# Substitutions in a minibinder for chorismate mutase

The starting design was a helical, 92-residue minibinder modelled against a chorismate mutase from Alphaproteobacteria. Every verdict on binding came from scoring a predicted interface, so structures and outcomes alike were computed, not measured.

Target sequence: MDDDLTRLRAQIDQIDQQILALLSDRLQMAEQVAAAKQNGSPVFRPERETQLLTRLCEQTDPRLHSVIQTVWRAIISAAIARQKPEFTIGAIASSELTARLFAAGQLAIQMAADPGDLCQQIETRHLDIGIIEAADLAALHQRLGLDKPVKIIAALPLFKQSSQPPSAFVLAAVRPEASEQDRYLVYHKDNAQTELVTAEQLAACPDLSVLGIC

Starting design: SPRLTSEELMLEIARIVARFMDENGEDEDSDEEDMEELRRQFRRLIREMYFADNPEEIARIVDEFLNDPAFTQYLDDETLRQLRRALRRHLQ

Computed backbone of the complex, before any changes:
Amino acid sequence: MDDDLTRLRAQIDQIDQQILALLSDRLQMAEQVAAAKQNGSPVFRPERETQLLTRLCEQTDPRLHSVIQTVWRAIISAAIARQKPEFTIGAIASSELTARLFAAGQLAIQMAADPGDLCQQIETRHLDIGIIEAADLAALHQRLGLDKPVKIIAALPLFKQSSQPPSAFVLAAVRPEASEQDRYLVYHKDNAQTELVTAEQLAACPDLSVLGIC
Amino acid sequence: SPRLTSEELMLEIARIVARFMDENGEDEDSDEEDMEELRRQFRRLIREMYFADNPEEIARIVDEFLNDPAFTQYLDDETLRQLRRALRRHLQ
């Protein structure tokens, strides 16, 4: 009489072997992409990551969305490391946990002393990106946006449920790829609130700062 | 009129173009394609302004759009005058 548990464990082992082979193939593709396109294109591509996560989540039971986001965070951060092994994420004390979760153990973390130091290290290219919490914007918004070298280029989490405001933001000194769904992060000075708006909606917003494109 | 910062110029341009789009809303089918192309050009202008390196480059970008038929063909003379006025306020 067969042991059903022993058979199921063998099937899981087979599935794990297939996952390992596919992961190795995916990471090898990241190295090939880096070799083919070494013209200064950014390795962090939040629009592409958002599109991928959206496709995966739309075809999957919503109960698996957090698993998909966690697993693909690790895969994508490993792929970034294969393209640029020295890729470095800046954080401040308040954003350290978010930065470490984003890096997923695959990317270097450099702590900055304060938001000004973080922005300066991004501007001078000692850091590829920085991560801040949404609560940090009140102390930091004057350093970001139009005519500033450092801008917000993504909101976290990248796959966002429509009802939740972003919890964190990604800072960079490089221009992200254009998206048909470009949204501008506006900061309302009167109540310290943020909002993502279209270019058309900028017309309706008095007393705001435009901090980034997400 | 006080001088417009780069951010104030971007917002003023957005207000002028949005008002034009509202006043000329969707008409018959032939005008819908023109309005969608105007929206694409407007979004491109705002993005180019946002990533410009300095206020002088922002001014050059706006001036280029205001002299480019790909953008201006969809706007009336009054809207163009308002946009040029906003640019002059930025340059003063």
């Amino acid at each position: 009489m067969d042991d059903d548990l022993t058979r199921l464990r063998a099937q899981i082992d087979q599935i794990d072997q297939q996952i390992l082979a596919l992961l190795s193939d995916r990471l090898q593709m990241a190295e090939q992409v880096a070799a083919a396109k070494q013209n200064g294109s950014p390795v962090f591509r939040p629009e592409r990551e958002t599109q991928l996560l959206t496709r995966l989540c739309e075809q999957t039971d919503p109960r698996l969305h957090s698993v998909i986001q966690t697993v693909w965070r690790a895969i994508i951060s490993a792929a970034i490391a294969r393209q640029k092994p020295e890729f470095t994420i800046g954080a401040i004390a308040s954003s350290e946990l978010t930065a470490r979760l984003f890096a997923a153990g695959q990317l270097a973390i450099q702590m900055a002393a304060d938001p000004g130091d973080l922005c300066q290290q991004i501007e001078t290219r000692h850091l590829d990106i920085g991560i801040i919490e949404a609560a940090d914007l009140a102390a930091l918004h004057q350093r970001l946006g139009l005519d500033k070298p450092v801008k917000i280029i993504a909101a976290l989490p990248l796959f966002k449920q429509s009802s939740q405001p972003p919890s964190a933001f990604v800072l960079a000194a490089v221009r992200p790829e254009a998206s048909e769904q470009d949204r501008y992060l506006v900061y309302h000075k009167d109540n310290a609130q943020t909002e993502l708006v279209t270019a058309e909606q900028l017309a309706a917003c008095p007393d705001l700062s435009v901090l980034g494109i997400c | 009129s006080p001088r417009l910062t780069s951010e104030e110029l971007m917002l003023e341009i957005a207000r002028i173009v949005a008002r034009f789009m509202d006043e000329n809303g969707e008409d018959e089918d032939s005008d819908e394609e023109d309005m969608e192309e105007l929206r694409r050009q407007f979004r491109r202008l705002i993005r180019e302004m946002y990533f410009a390196d300095n206020p002088e480059e922002i001014a050059r970008i706006v001036d280029e759009f205001l002299n480019d038929p790909a953008f201006t063909q969809y706007l009336d003379d009054e809207t163009l005058r308002q946009l040029r006025r906003a640019l002059r306020r930025h340059l003063q």

Binder helix 1 rested on target L146, L202, A203 and L208. Helix 2 ran from target A199 and E200 across the strands bearing Y184 and V210 to I213, and helix 3 touched the loop at L146 and D147. Throughout, residues numbered up to 92 are the binder's and higher numbers are the target's. Each round was compared with the parent sequence, the best design up to that point.

1. R43→L replaced a helix 2 arginine that formed a salt bridge with target E200. The variant scored far below the parent sequence and was dropped. It could not be placed reliably on the target, perhaps because leucine left the acidic E200 without a partner.

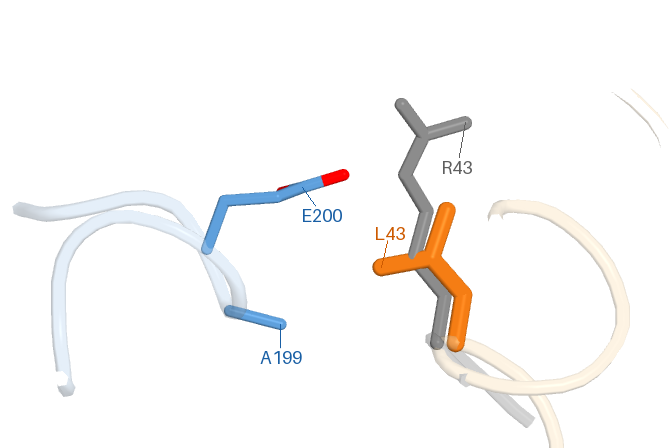
R43→L near target A199 and E200, overlaid on the parent's pose, with the old side chain gray, the new one orange and target residues blue. In every panel, a dashed line is a polar contact in that particular model; the text follows the consensus of the predictions, so the two can differ.

2. L11→I/R47→I/A52→R changed three sites. L11 had packed against target L202 and L208, and A52 had grazed D147 and R175. R47 had paired with D182, leaned on A178 and hydrogen-bonded to P176, E177 and Y184. The combination was predicted to bind far more weakly and was discarded. No dependable pose emerged. Losing the polar network of R47 was a plausible cause, though the substitutions were not separated.

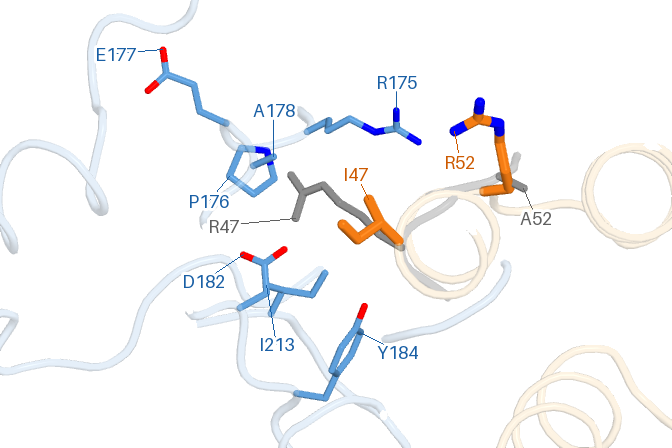
R47→I and A52→R overlaid on the parent's pose, near target R175, P176, D182 and Y184.

3. Y50→H altered a helix 2 ring that lay among target G145, L146, K151, V210, G212 and I213 and hydrogen-bonded to the backbone of L211 and G212. It scored about level with the parent sequence, which was retained. Histidine kept the main-chain bond to K151 and touched Y184, G212 and I213. The tyrosine's bonds to L211 and G212 therefore appeared dispensable.

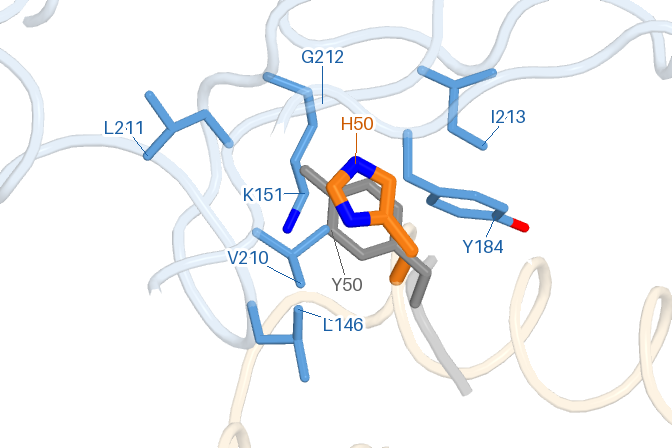
Y50→H among target L146, K151, Y184 and V210 to I213.

4. Y50→F removed only the hydroxyl from the same tyrosine, the group able to bond to the backbone of target L211 and G212. The substitution was computed to be favorable and entered the parent sequence. F50 kept the ring's packing and added Y184 and L211, while binder M10 reached V210. A buried hydroxyl must give up its water, so this largely nonpolar pocket probably suited a plain ring better.

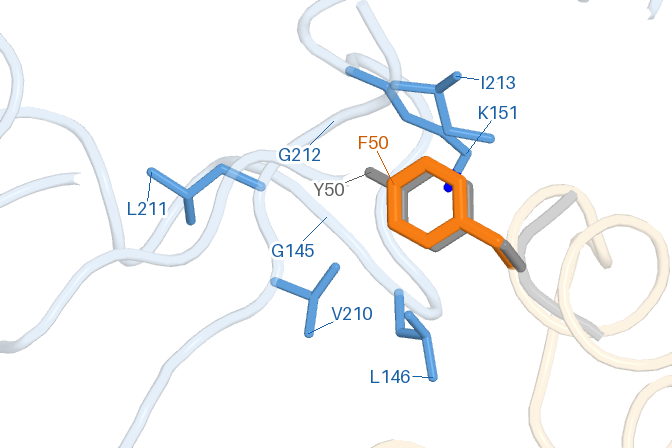
Y50→F among target G145, L146, K151 and V210 to I213.

5. R43→A cut the partner of target E200 down to a methyl group. This variant underperformed in silico and was not kept. A43 only brushed Y184 and A199, binder E7 lost its packing with S209, and binder R39 took up a salt bridge with E200. That replacement bridge may explain why the penalty was milder than with leucine.

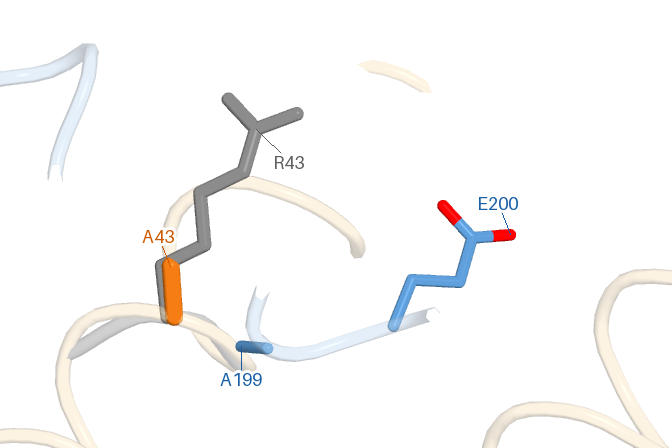
R43→A beside target A199 and E200.

6. F42→Y added a hydroxyl to a helix 2 ring resting on target A199 and E200. Predicted to bind more tightly, the variant became the parent sequence. Y42 preserved the packing and hydrogen-bonded to the backbone of A199, the likeliest source of the gain. Among other shifts, binder A52 gained a main-chain bond to K151 and E7 lost its bond to V210.

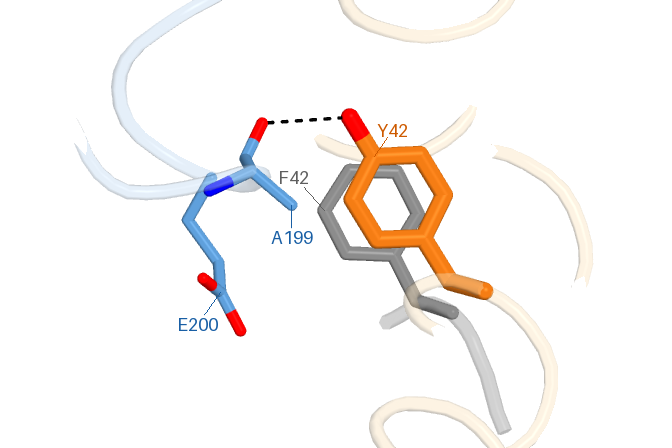
F42→Y beside target A199 and E200.

7. I46→R put a charge where helix 2 had packed against target Y184 and A199. The substitution was expected to hurt badly and was rejected. The prediction gave no trustworthy placement, but a long, charged side chain was probably hard to accommodate in this nonpolar contact.

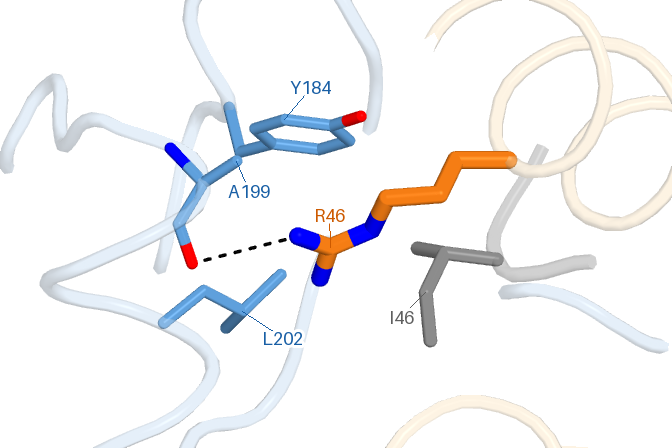
I46→R near target Y184, A199 and L202.

8. L11→I/R43→M/F51→Q changed the leucine on target L202 and L208, the arginine paired with E200, and a ring lying against K151, R175, P176 and I213. The result scored far below the parent sequence and was set aside. I11 and M43 made only glancing contact, while Q51 touched R175 and bonded to the backbone of P176. Thinner packing and the missing salt bridge could both have contributed.

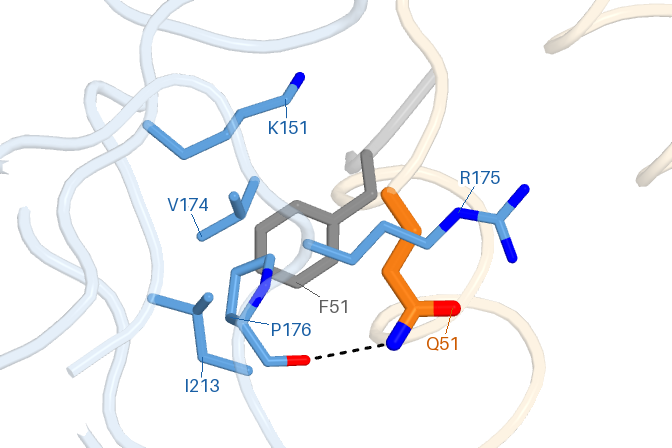
F51→Q near target K151, R175, P176 and I213.

9. N54→D made a binder loop residue acidic where it skimmed target D147. Predicted binding was essentially unchanged, and the parent sequence stayed. D54 remained at the fringe, perhaps too loosely engaged for the like charges to matter. Binder S6 and I58 stopped packing against D147, and A52 lost its bond to K151, at no evident cost.

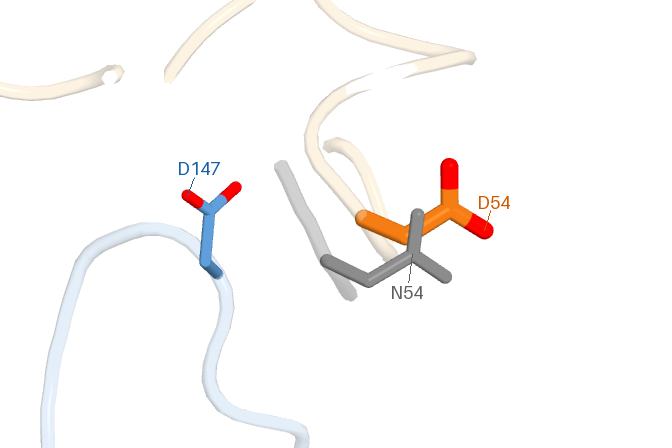
N54→D beside target D147.

10. A14→L/M49→R/F51→L replaced a helix 1 alanine against target L202 and A203, a methionine just reaching L146, and the ring beside R175 and P176. The set was computed to be strongly unfavorable and was dropped. With no reliable pose, the cause remained open: crowding at position 14, the charge at 49 and the lost ring at 51 were all possible.

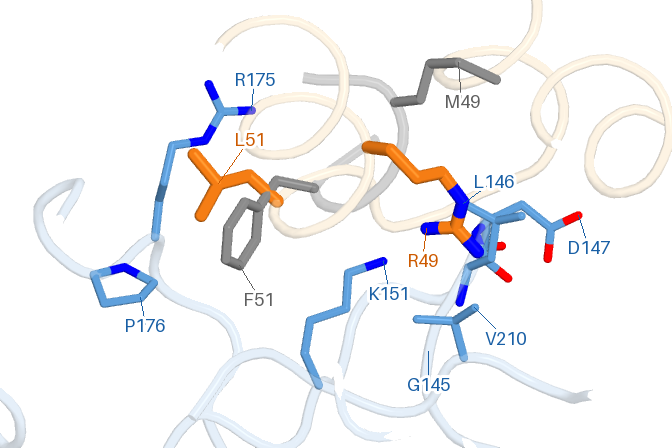
F51→L and M49→R overlaid on the parent's pose, near target L146, K151, R175 and P176.

11. F50→W enlarged the ring enclosed by target G145, L146, K151, Y184 and V210 to I213. It scored below the parent sequence, so phenylalanine stayed. W50 held the main-chain bond to K151 but no longer packed against G145, K151 or I213, and binder R47 lost its bond to Y184. The indole seemed too large to sit there without disturbing its neighbors.

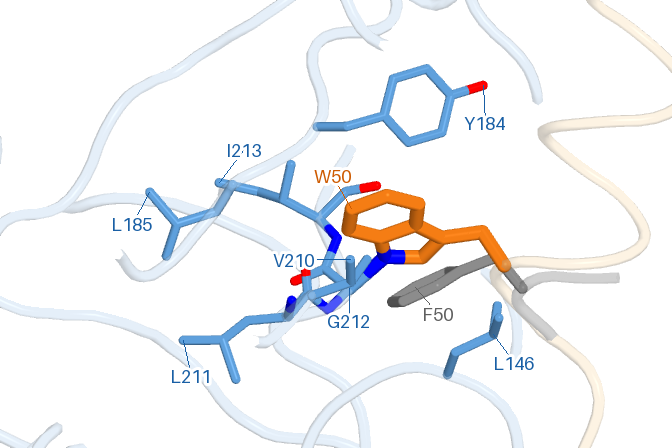
F50→W among target L146, Y184, L185 and V210 to I213.

12. R47→V shortened the arginine that reached target D182 and the loop around P176. Weaker binding was predicted, and the substitution was not carried forward. Valine made only faint contact with R175, D182, Y184 and I213. It presumably lacked the reach and charge for this acidic patch, consistent with the isoleucine in round 2.

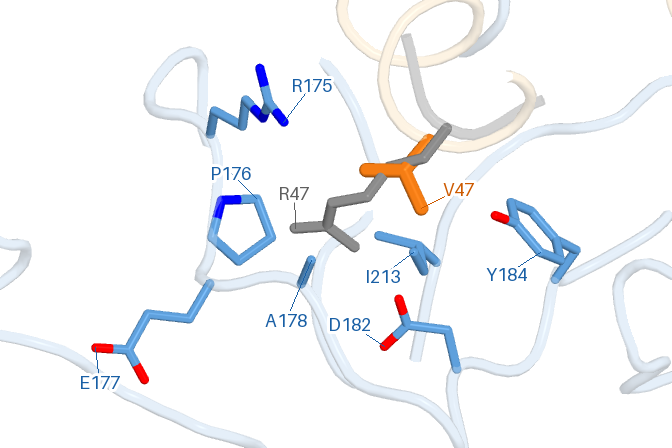
R47→V near target R175 to A178, D182, Y184 and I213.

13. D27→R reversed a charge in a binder loop that had no lasting contact with the target. The change was computed to be roughly neutral and was not adopted. R27 also stayed clear of the target, which likely explained why its charge mattered little.

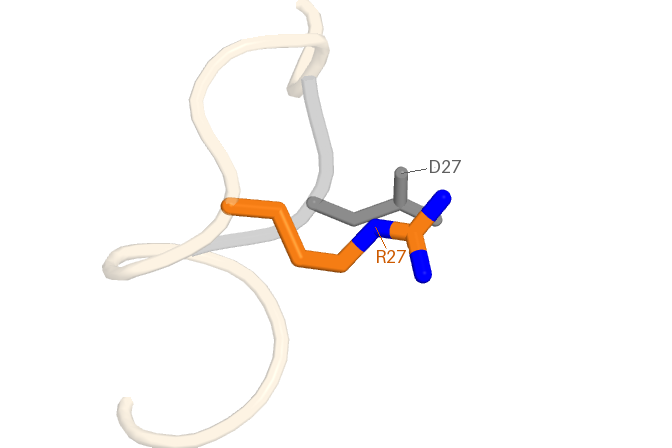
D27→R, with no target residue near enough to be drawn.

14. A18→V/I46→M/D53→R changed a helix 1 alanine grazing target A203, the isoleucine on Y184 and A199, and a loop aspartate at the edge of D147 to P149. The variant outperformed the parent sequence in silico and replaced it. V18 packed against E200 and A203, whereas M46 and R53 touched the target only lightly. Binder E7 regained its bond to V210, and M10 reached Y184. The added valine packing may have helped, but no substitution was tested alone.

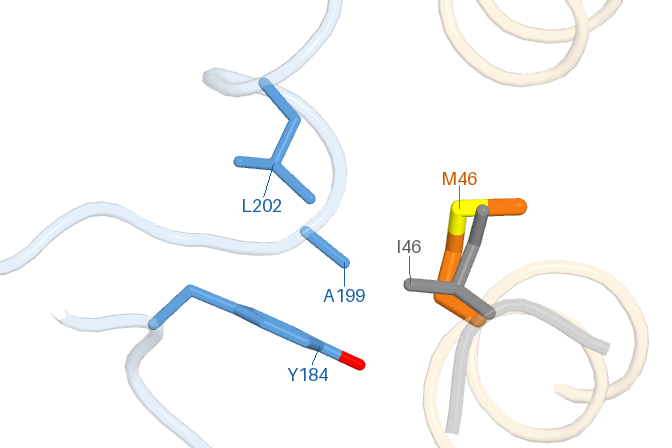
I46→M near target Y184, A199 and L202.

15. Y42→H exchanged the ring that lay on target A199 and E200 and bonded to the A199 backbone. It was expected to hurt binding, and tyrosine was kept. H42 scarcely reached A199, suggesting that the shorter ring could supply neither the packing nor the hydrogen bond.

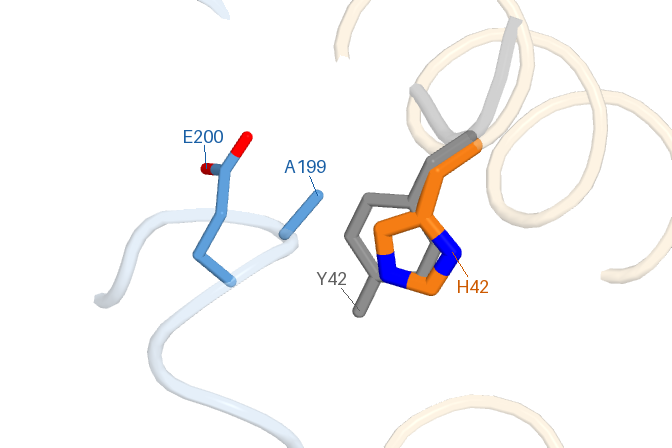
Y42→H beside target A199 and E200.

16. E7→D shortened a helix 1 glutamate that touched target S209 and bonded to the backbone of V210. The variant scored on a par with the parent sequence, which stood. D7 made only marginal contact, but binder R15 bonded to the backbone of C205, and S6 and I58 settled against L146. These gains may have offset the loss.

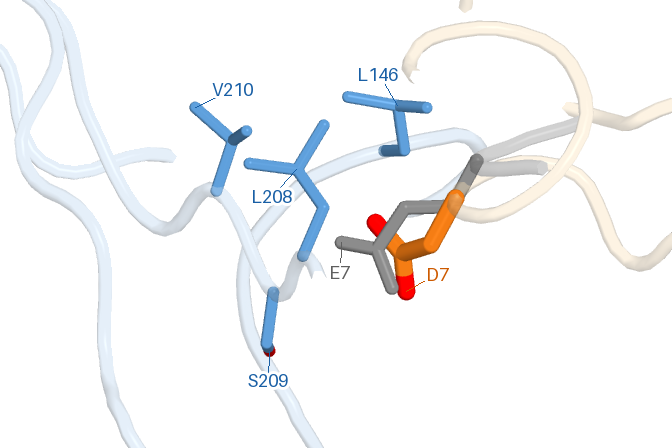
E7→D near target L146, L208, S209 and V210.

The best design came from round 14 and carried A18→V/F42→Y/I46→M/Y50→F/D53→R. It scored far above the starting design, and its interface was predicted with confidence.

Final design: SPRLTSEELMLEIARIVVRFMDENGEDEDSDEEDMEELRRQYRRLMREMFFARNPEEIARIVDEFLNDPAFTQYLDDETLRQLRRALRRHLQ

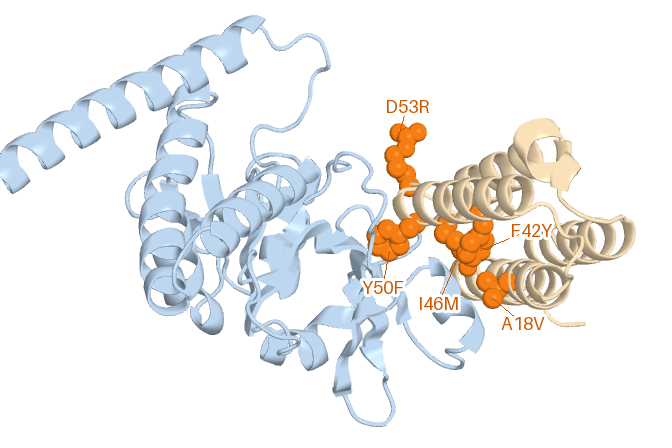
The final complex, with the target pale blue, the binder pale orange and side chains that differ from the start as orange spheres.

For this target, the predictions favored an interface built around binder helix 2. Position 50 did best with phenylalanine in the pocket between target L146, K151 and V210 to I213, ahead of the more polar tyrosine and histidine and the bulkier tryptophan. Position 42 did best with tyrosine, which both packed and reached the backbone of target A199. Arginines were preferred at 43 and 47, facing target E200 and D182, and an uncharged, nonpolar side chain at 46.

Less certainly, because they changed only in combinations, the predictions favored an aromatic ring at 51 and a nonpolar helix 1 face of L11, A14 and V18 around target L202 and A203. Positions 7, 27 and 54 tolerated the changes tried. The substitutions to avoid were those that removed either arginine, put arginine at 46, shrank the ring at 42 or enlarged it at 50.